# Side-chain replacements in a minibinder for a SusC/RagA receptor

The target is the signature region of a TonB-dependent outer membrane receptor of the SusC/RagA subfamily, from Leeuwenhoekiella.

Target sequence: MKLFTICLFLVTLTLPANAQETNTKALLTQNDNETWLQEYQQLEDSEEKLKMIKAKILYDAQFVGPRPGISLTGLNEEQRKALKQRESNKPKVTADCKILFVLQATQSHILDLEKSPHYTSLVEHLETFSISDTILTGTSASAFYGTRARCGVVLLKTEDSKALDYLENINNQK

Starting binder: DMFEAIDKLEVSDAMARFGYNLHEEQFEHLKQEWKDDGYSPEELAYQAEIAKYFAEKLKEKLQ

Here is the predicted structure of the unmutated complex.
């Protein structure tokens, strides 16, 4: 009498496979950003703040912010045709506005990973650096950063040599 | 009018210290990003004048 025991135990990872998550929110709204800022301003711990900033920058990378208007006054037909071609090649705007995350080191760096994906590695390590923050809204934000700052500015200042090394490596690879 | 709004703005001591140290080189990098976004030279000049006016207001507060 032979006992054949084949124990093939398939560990099925039953992750909830939401294979089609319908994103019913097609637009990042000004109210979404105002809510985020209110929640952010309640934090006191600097590491929790940087983690919340990191998560927001990564989340916002999926949205295209508004562009300034371009005047057609004074353009000839060839210039108008070239402009129309460039505008047709640009991705569709999907945000009312974006919070402007500005990293101030030796230079200013806008951490918008949709436009500037080369900052991704720095953003993924953001909470490991020594960084101070200041929030600018309303007139003060617009006075320094223009109309694209209408959802607010989170100004990050660092002298941390690790962060500076990331930024130097980015510049040297241009 | 942005200049009138700046005149009415109450500026904290922390914001005044932070804004006073705003470097011209930092602003030049922002101008390049604005050019890439399609801002006209006139729009850039207007933004520069607003930022300069605000920086001078911050400087007055630090005195």
């Amino acid at each position: 009498m032979k006992l054949f025991t084949i124990c093939l135990f398939l560990v099925t990872l039953t992750l909830p496979a939401n294979a089609q998550e319908t994103n019913t929110k097609a637009l990042l709204t000004q109210n979404d950003n105002e809510t985020w800022l209110q929640e952010y301003q309640q934090l006191e711990d600097s590491e929790e703040k940087l983690k919340m900033i990191k998560a927001k920058i990564l989340y916002d990378a999926q949205f295209v912010g508004p562009r300034p208007g371009i005047s057609l006054t004074g353009l000839n037909e060839e210039q108008r045709k070239a402009l129309k071609q460039r505008e047709s090649n640009k991705p569709k705007v999907t945000a009312d506005c974006k919070i402007l995350f500005v990293l101030q080191a030796t230079q200013s760096h806008i951490l918008d990973l949709e436009k500037s994906p080369h900052y991704t590695s720095l953003v993924e390590h953001l909470e490991t650096f020594s960084i101070s923050d200041t929030i600018l809204t309303g007139t003060s934000a617009s006075a320094f950063y223009g109309t694209r700052a209408r959802c607010g500015v989170v100004l990050l200042k660092t002298e941390d040599s690790k962060a500076l090394d990331y930024l130097e490596n980015i510049n040297n690879q241009k | 009018d942005m200049f009138e709004a700046i005149d009415k703005l109450e500026v904290s001591d922390a914001m005044a210290r932070f804004g006073y140290n705003l470097h011209e080189e930092q602003f030049e990098h922002l101008k390049q990003e604005w050019k890439d976004d399609g801002y006209s030279p006139e729009e850039l000049a207007y933004q520069a004048e607003i930022a300069k006016y605000f920086a001078e207001k911050l400087k007055e507060k630090l005195q």

All structures and outcomes here are computed predictions, with none measured in the laboratory.

## A5L and L58T

Ala5, in the binder's first helix, grazes target Thr139, while Leu58, in its third, rests against target Phe144. Is predicted binding lower or higher after A5L and L58T?

Lower, and the starting design remains the running best. The variant has no reliable pose, so the effects of the two replacements cannot be separated.

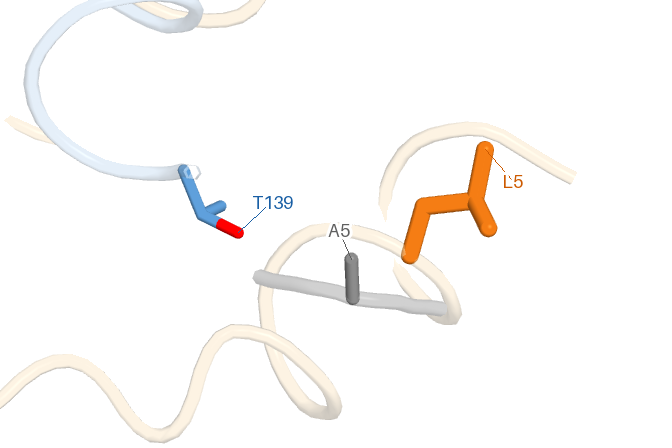
A5L near target Thr139, with the variant laid onto the earlier pose; in close-ups, old side chains are gray, new ones orange and target residues blue. Each close-up shows one of several predicted models, with close polar atoms joined by dashes; the text follows the consensus of the predictions, so the two can differ.

## H23F

His23, in the binder's second helix, has no lasting contact with the target. How should H23F rank against the running best in predicted binding?

Above it, so H23F is carried forward. Phe23 meets target Phe144, plausibly a good match of two nonpolar rings. Binder Gln26 and Trp34 also gain hydrogen bonds to the backbone of target Ser108 and Phe144, respectively, while Ala51 loses its bond to target Ala143. The benefit may partly reflect this resettling.

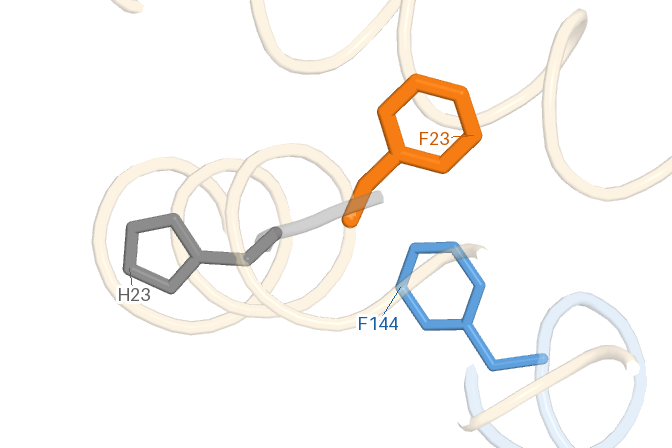
H23F beside target Phe144, with the old binder laid onto the new pose.

## L22P

Leu22, in the binder's second helix, nestles against target Gln104, Phe144 and Tyr145. Is L22P something you would regret ordering?

Probably, since predicted binding gets far worse and no dependable pose emerges. Proline lacks leucine's reach and cannot donate a backbone hydrogen bond, so it likely disturbs both the packing and the helix.

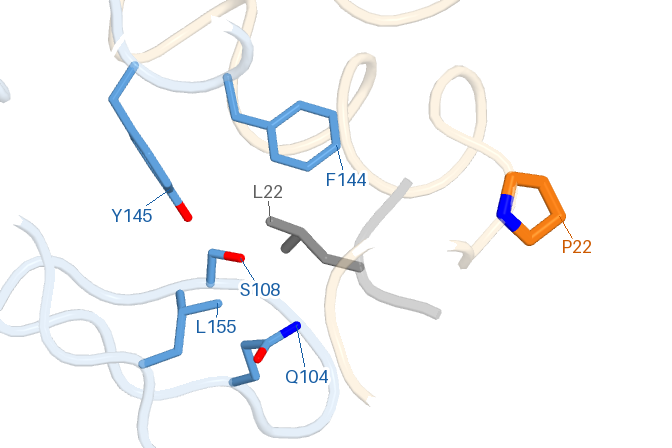
L22P among target Gln104, Phe144 and Tyr145, with the variant laid onto the earlier pose.

## L9Y and E33H

Binder Leu9, in a loop, touches target Thr139 and Ser140. Glu33, in the second helix, lies against target Ile110. Does the variant with L9Y and E33H outperform the running best?

Yes, by a large predicted margin, and both replacements are kept. Tyr9 touches Thr139, while His33 retains the Ile110 contact and adds a hydrogen bond to target Ser108. A polar ring may suit this mixed strand surface better than a carboxylate, though neither replacement is tested alone.

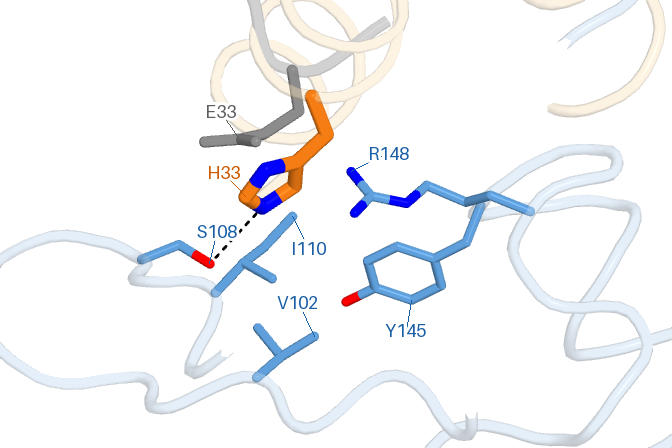
E33H beside target Ser108 and Ile110.

## G19Y and E43W

Gly19, in the binder's second helix, skims target Phe144. Glu43, in the third, brushes target Gly69, Ile70 and Ser71. What do G19Y and E43W do to binding?

They are predicted to impair it severely, leaving the binder without a credible placement. Either large ring might crowd the interface.

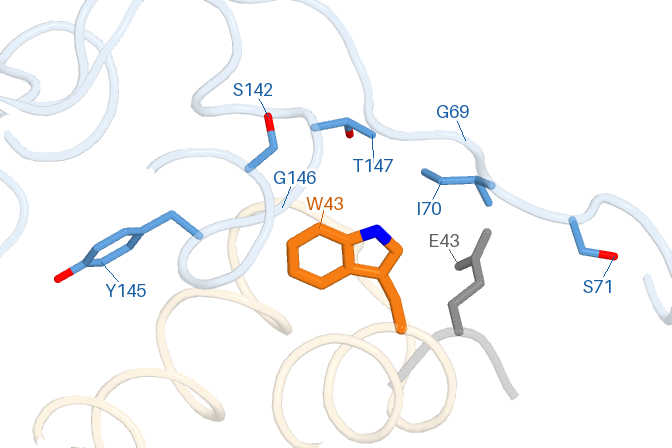
E43W near target Gly69, Ile70 and Ser71, with the variant laid onto the earlier pose.

## I6S

Ile6, in the binder's first helix, only lightly touches target Thr139 and Ala143. What verdict would you give I6S?

Strongly unfavourable: predicted binding drops steeply, and the pose becomes uncertain. Such faint contacts do not explain the loss. Isoleucine's shape may help hold the binder's own helices together.

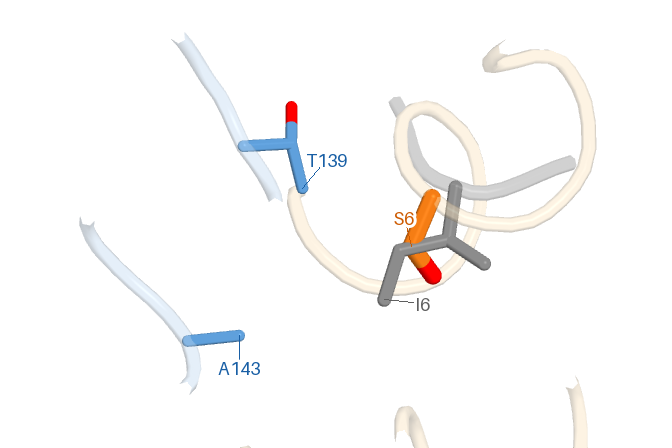
I6S near target Thr139 and Ala143.

## S12D and M15L

Binder Ser12, in a loop, makes no steady target contact. Met15, in the second helix, lies against target Leu136 and Ser140. Is predicted binding lower or higher after S12D and M15L?

Much lower, with no trustworthy pose. A new charge just before the helix could unsettle that region, but this pair alone cannot identify the cause.

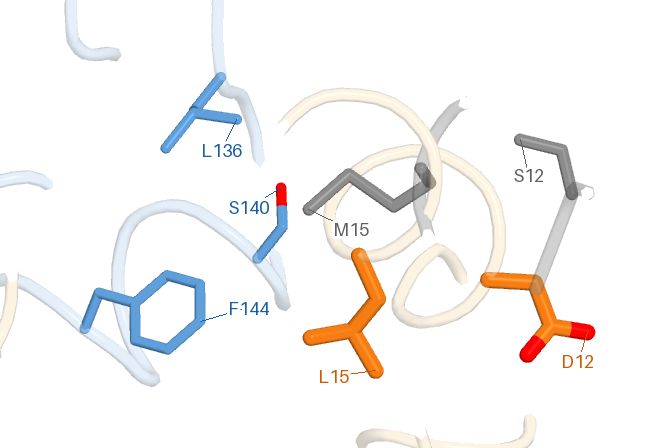
M15L and S12D with target Leu136, Ser140 and Phe144, the variant laid onto the earlier pose.

## M15L and F18E

Binder Met15 touches target Leu136 and Ser140, and Phe18, one helical turn along, covers target Thr134, Leu136 and Leu155. Where should M15L with F18E rank in predicted binding?

Level with the running best, which stays in place. Leu15 keeps only Ser140, and Glu18 only Thr134, to which it now forms a hydrogen bond. That bond and a new contact between binder Ala51 and target Phe144 may offset the lost packing.

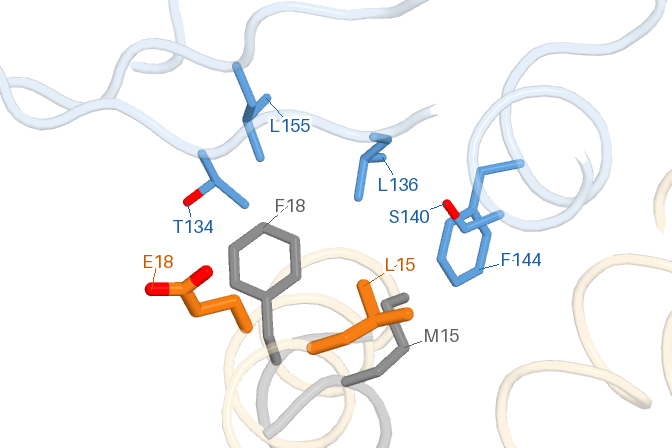
F18E and M15L facing target Thr134, Leu136, Ser140 and Leu155.

## I6M and L22F

Binder Ile6 grazes target Thr139 and Ala143, while Leu22 now sits against target Phe144 and Leu155. Would you regret ordering I6M with L22F?

Probably: modelled binding is far worse, and no convincing pose is found. Both replacements stay hydrophobic, suggesting that shape matters at one or both positions.

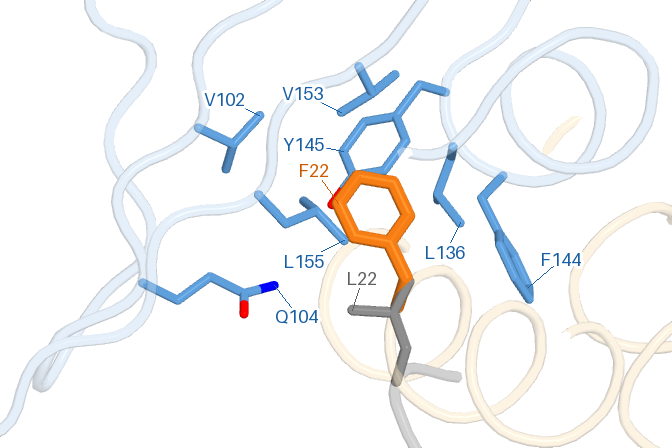
L22F near target Phe144 and Leu155, with the variant laid onto the earlier pose.

## D37Y and G38T

Asp37, late in the binder's second helix, touches target Pro68 and forms a salt bridge with target Arg148. Gly38, in the following loop, brushes target Ile70. Do D37Y and G38T outperform the running best?

No, the variant is predicted to underperform badly and has no settled pose. Tyrosine cannot supply the salt bridge, and threonine may strain a turn that glycine allows. Either could be responsible.

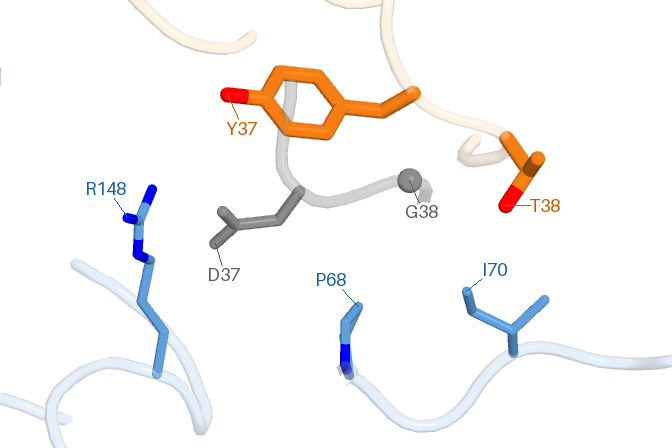
D37Y and G38T near target Pro68, Ile70 and Arg148, with the variant laid onto the earlier pose.

## F18E and L58A

Binder Phe18 covers target Thr134, Leu136 and Leu155, while Leu58 now only skims target Phe144. What do F18E and L58A do to binding?

They enhance it in the prediction, and both join the running best. Glu18 touches Thr134 and Leu155 and forms a salt bridge with target Lys157, while Ala58 makes no lasting contact. Target Phe144 gains binder Ala51 as a partner and loses Phe23.

The salt bridge, absent when F18E came with M15L, is a plausible contributor. Still, the improvement belongs to the pair.

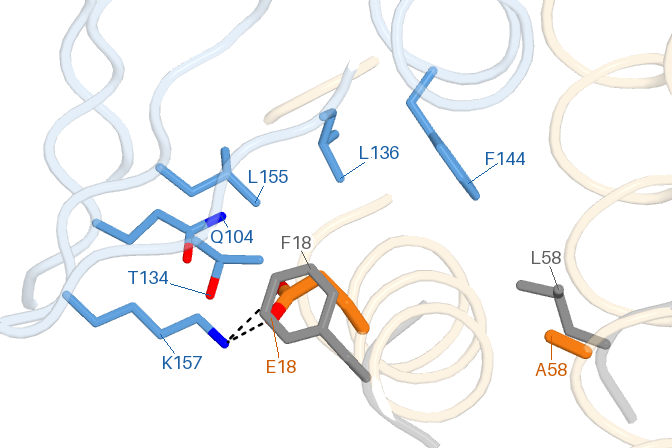
F18E and L58A with target Thr134, Phe144, Leu155 and Lys157.

## A14S and E60K

Neither Ala14, in the binder's second helix, nor Glu60, in its third, steadily touches the target. What is the verdict on A14S with E60K?

Neutral: predicted binding is flat, and neither is adopted. The new side chains also stay clear of the target, which probably explains the tolerance.

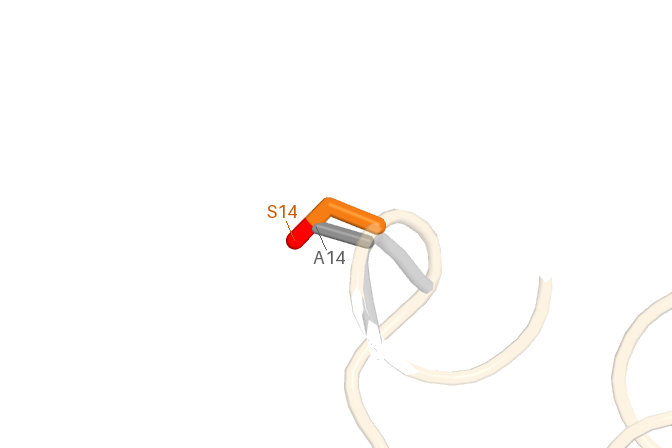
A14S, with no target residue close enough to draw.

## A45K

Ala45, in the binder's third helix, has no regular partner on the target. Is predicted binding lower or higher after A45K?

Neither; it is essentially the same, and Ala45 stays. Lysine finds no partner either, so its charge presumably meets only solvent.

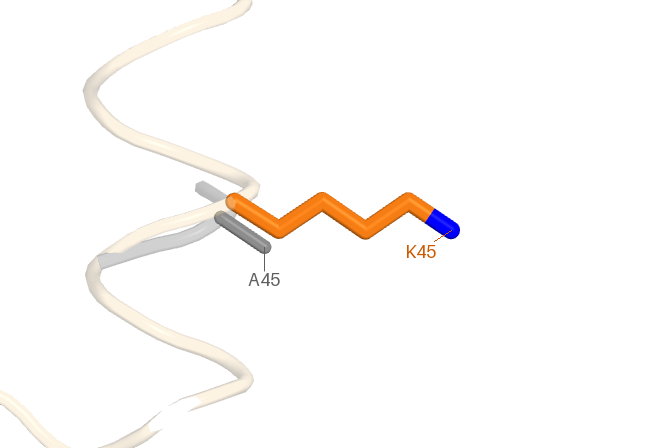
A45K, with no target residue near enough to show.

## M15L

Binder Met15 still rests on target Leu136 and Ser140. How should M15L alone rank in predicted binding?

Level with the running best, which keeps Met15. Leu15 loses Leu136, but binder Tyr9 gains a hydrogen bond to target Ser140, perhaps compensating. This tolerance points to S12D as the likelier cause of the earlier loss, although the surrounding design has since changed.

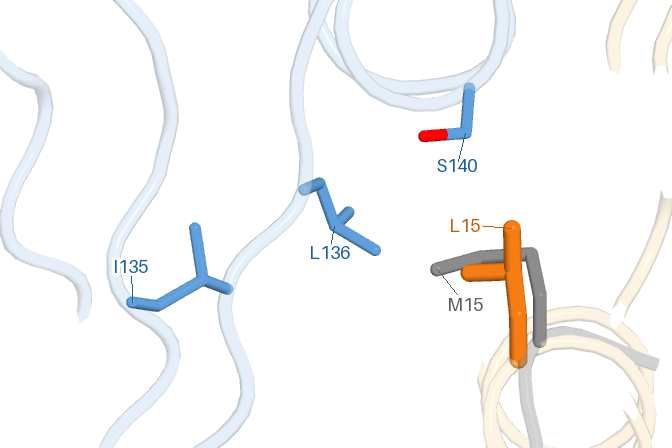
M15L near target Ile135, Leu136 and Ser140.

## E60K

Glu60, near the binder's C-terminus, makes no sustained target contact. Would you regret ordering E60K alone?

Not really; predicted binding is unchanged, and the running best stands. Lys60 is also out of contact, so reversing this charge seems to matter little.

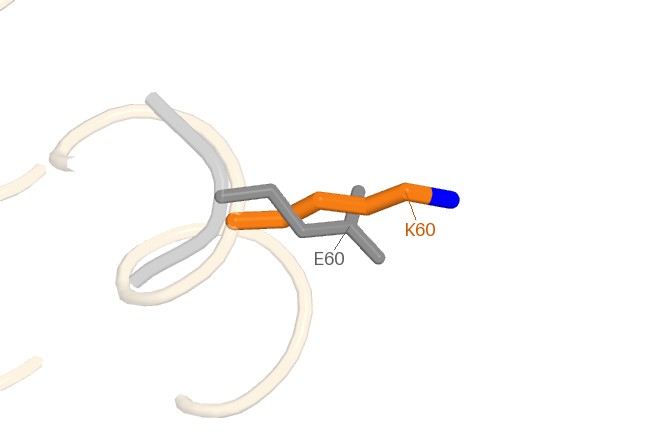
E60K, with no target residue within drawing range.

## N21E and E28P

In the binder's second helix, Asn21 lightly touches target Lys157, and Glu28 has no steady target contact. Does the variant with N21E and E28P outperform the running best?

No, it falls far behind in predicted binding and lacks a reliable pose. Proline in the middle of the main contact helix is the natural suspect, but glutamate at position 21 is never tested separately.

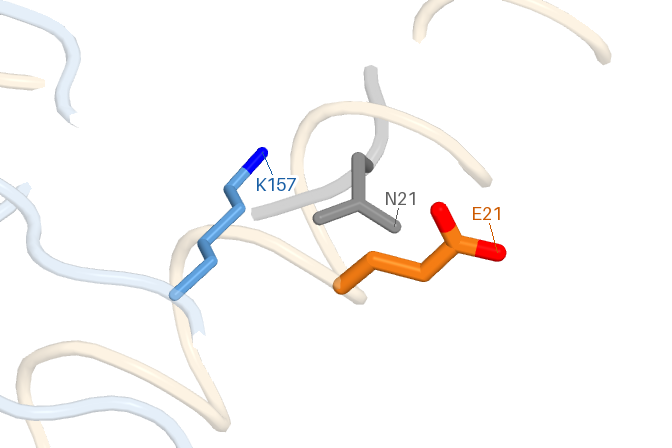
N21E near target Lys157, with the variant laid onto the earlier pose.

## E18G

Binder Glu18 lies against target Thr134 and Leu155 and pairs with target Lys157. What does E18G do to binding?

It greatly impairs predicted binding. Gly18 makes no lasting contact, though binder Phe23 regains target Phe144. Since phenylalanine and glutamate both serve here, the position probably needs a side chain that reaches the target's strands. Glycine may also loosen the helix.

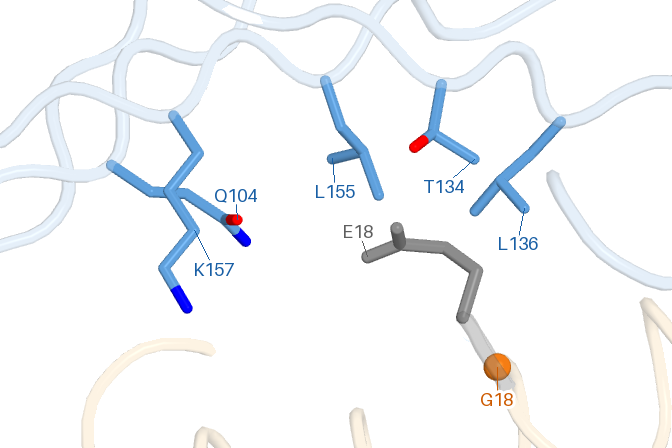
E18G opposite target Thr134, Leu155 and Lys157.

## K8N and A45K

Lys8, in the binder's first helix, and Ala45, in its third, both lack steady target contacts. What verdict would you give K8N with A45K?

Neutral, as computed binding holds level, and neither is kept. Both new side chains stay off the target, and an added contact between binder Tyr39 and target Gly69 brings no evident benefit.

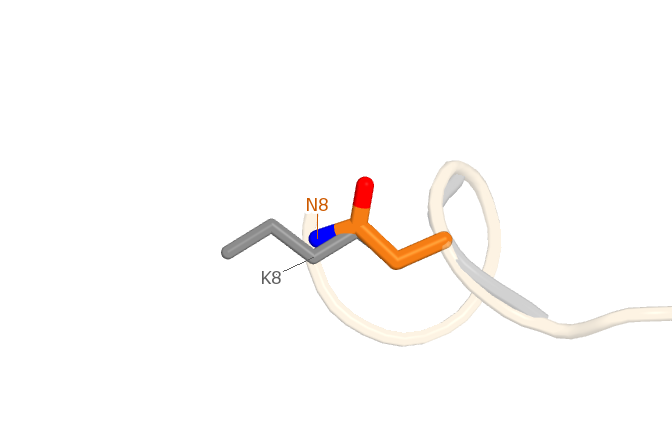
K8N, with no target residue close enough to appear.

## What this target wants from a binder

The overall best design carries L9Y, F18E, H23F, E33H and L58A. It is predicted to bind far better than the start, with a confidently modelled interface.

Final binder: DMFEAIDKYEVSDAMAREGYNLFEEQFEHLKQHWKDDGYSPEELAYQAEIAKYFAEKAKEKLQ

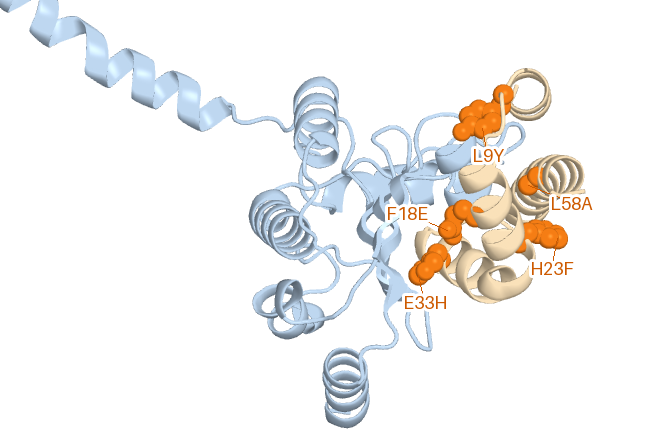
The whole final complex, with the target pale blue, the binder pale orange and side chains that differ from the start as orange spheres.

The predictions favor a nonpolar cluster around target Phe144, supplied by binder Leu22, Leu30, Trp34, Ala51 and Phe54. Binder Met2, Tyr9, Met15 and Ile50 cover neighbouring parts of the same target helix, and leucine is tolerated at position 15. Phe23 is favored over histidine, although its direct contact does not persist.

Around this cluster, the favored design places matched polar partners: binder Glu18 with target Lys157, Asp37 with target Arg148, and His33 with target Ser108. Binder Trp34 and Gln47 form hydrogen bonds to the backbone of the target helix.

The predictions argue against proline in the binder's second helix, glycine at position 18 and serine in place of Ile6. Aspartate at 12 and added bulk at 5, 19, 22, 37, 38 or 43 call for caution, though these were tried only in pairs. The replacements tried at 8, 14, 45 and 60, away from the target, leave predicted binding about the same.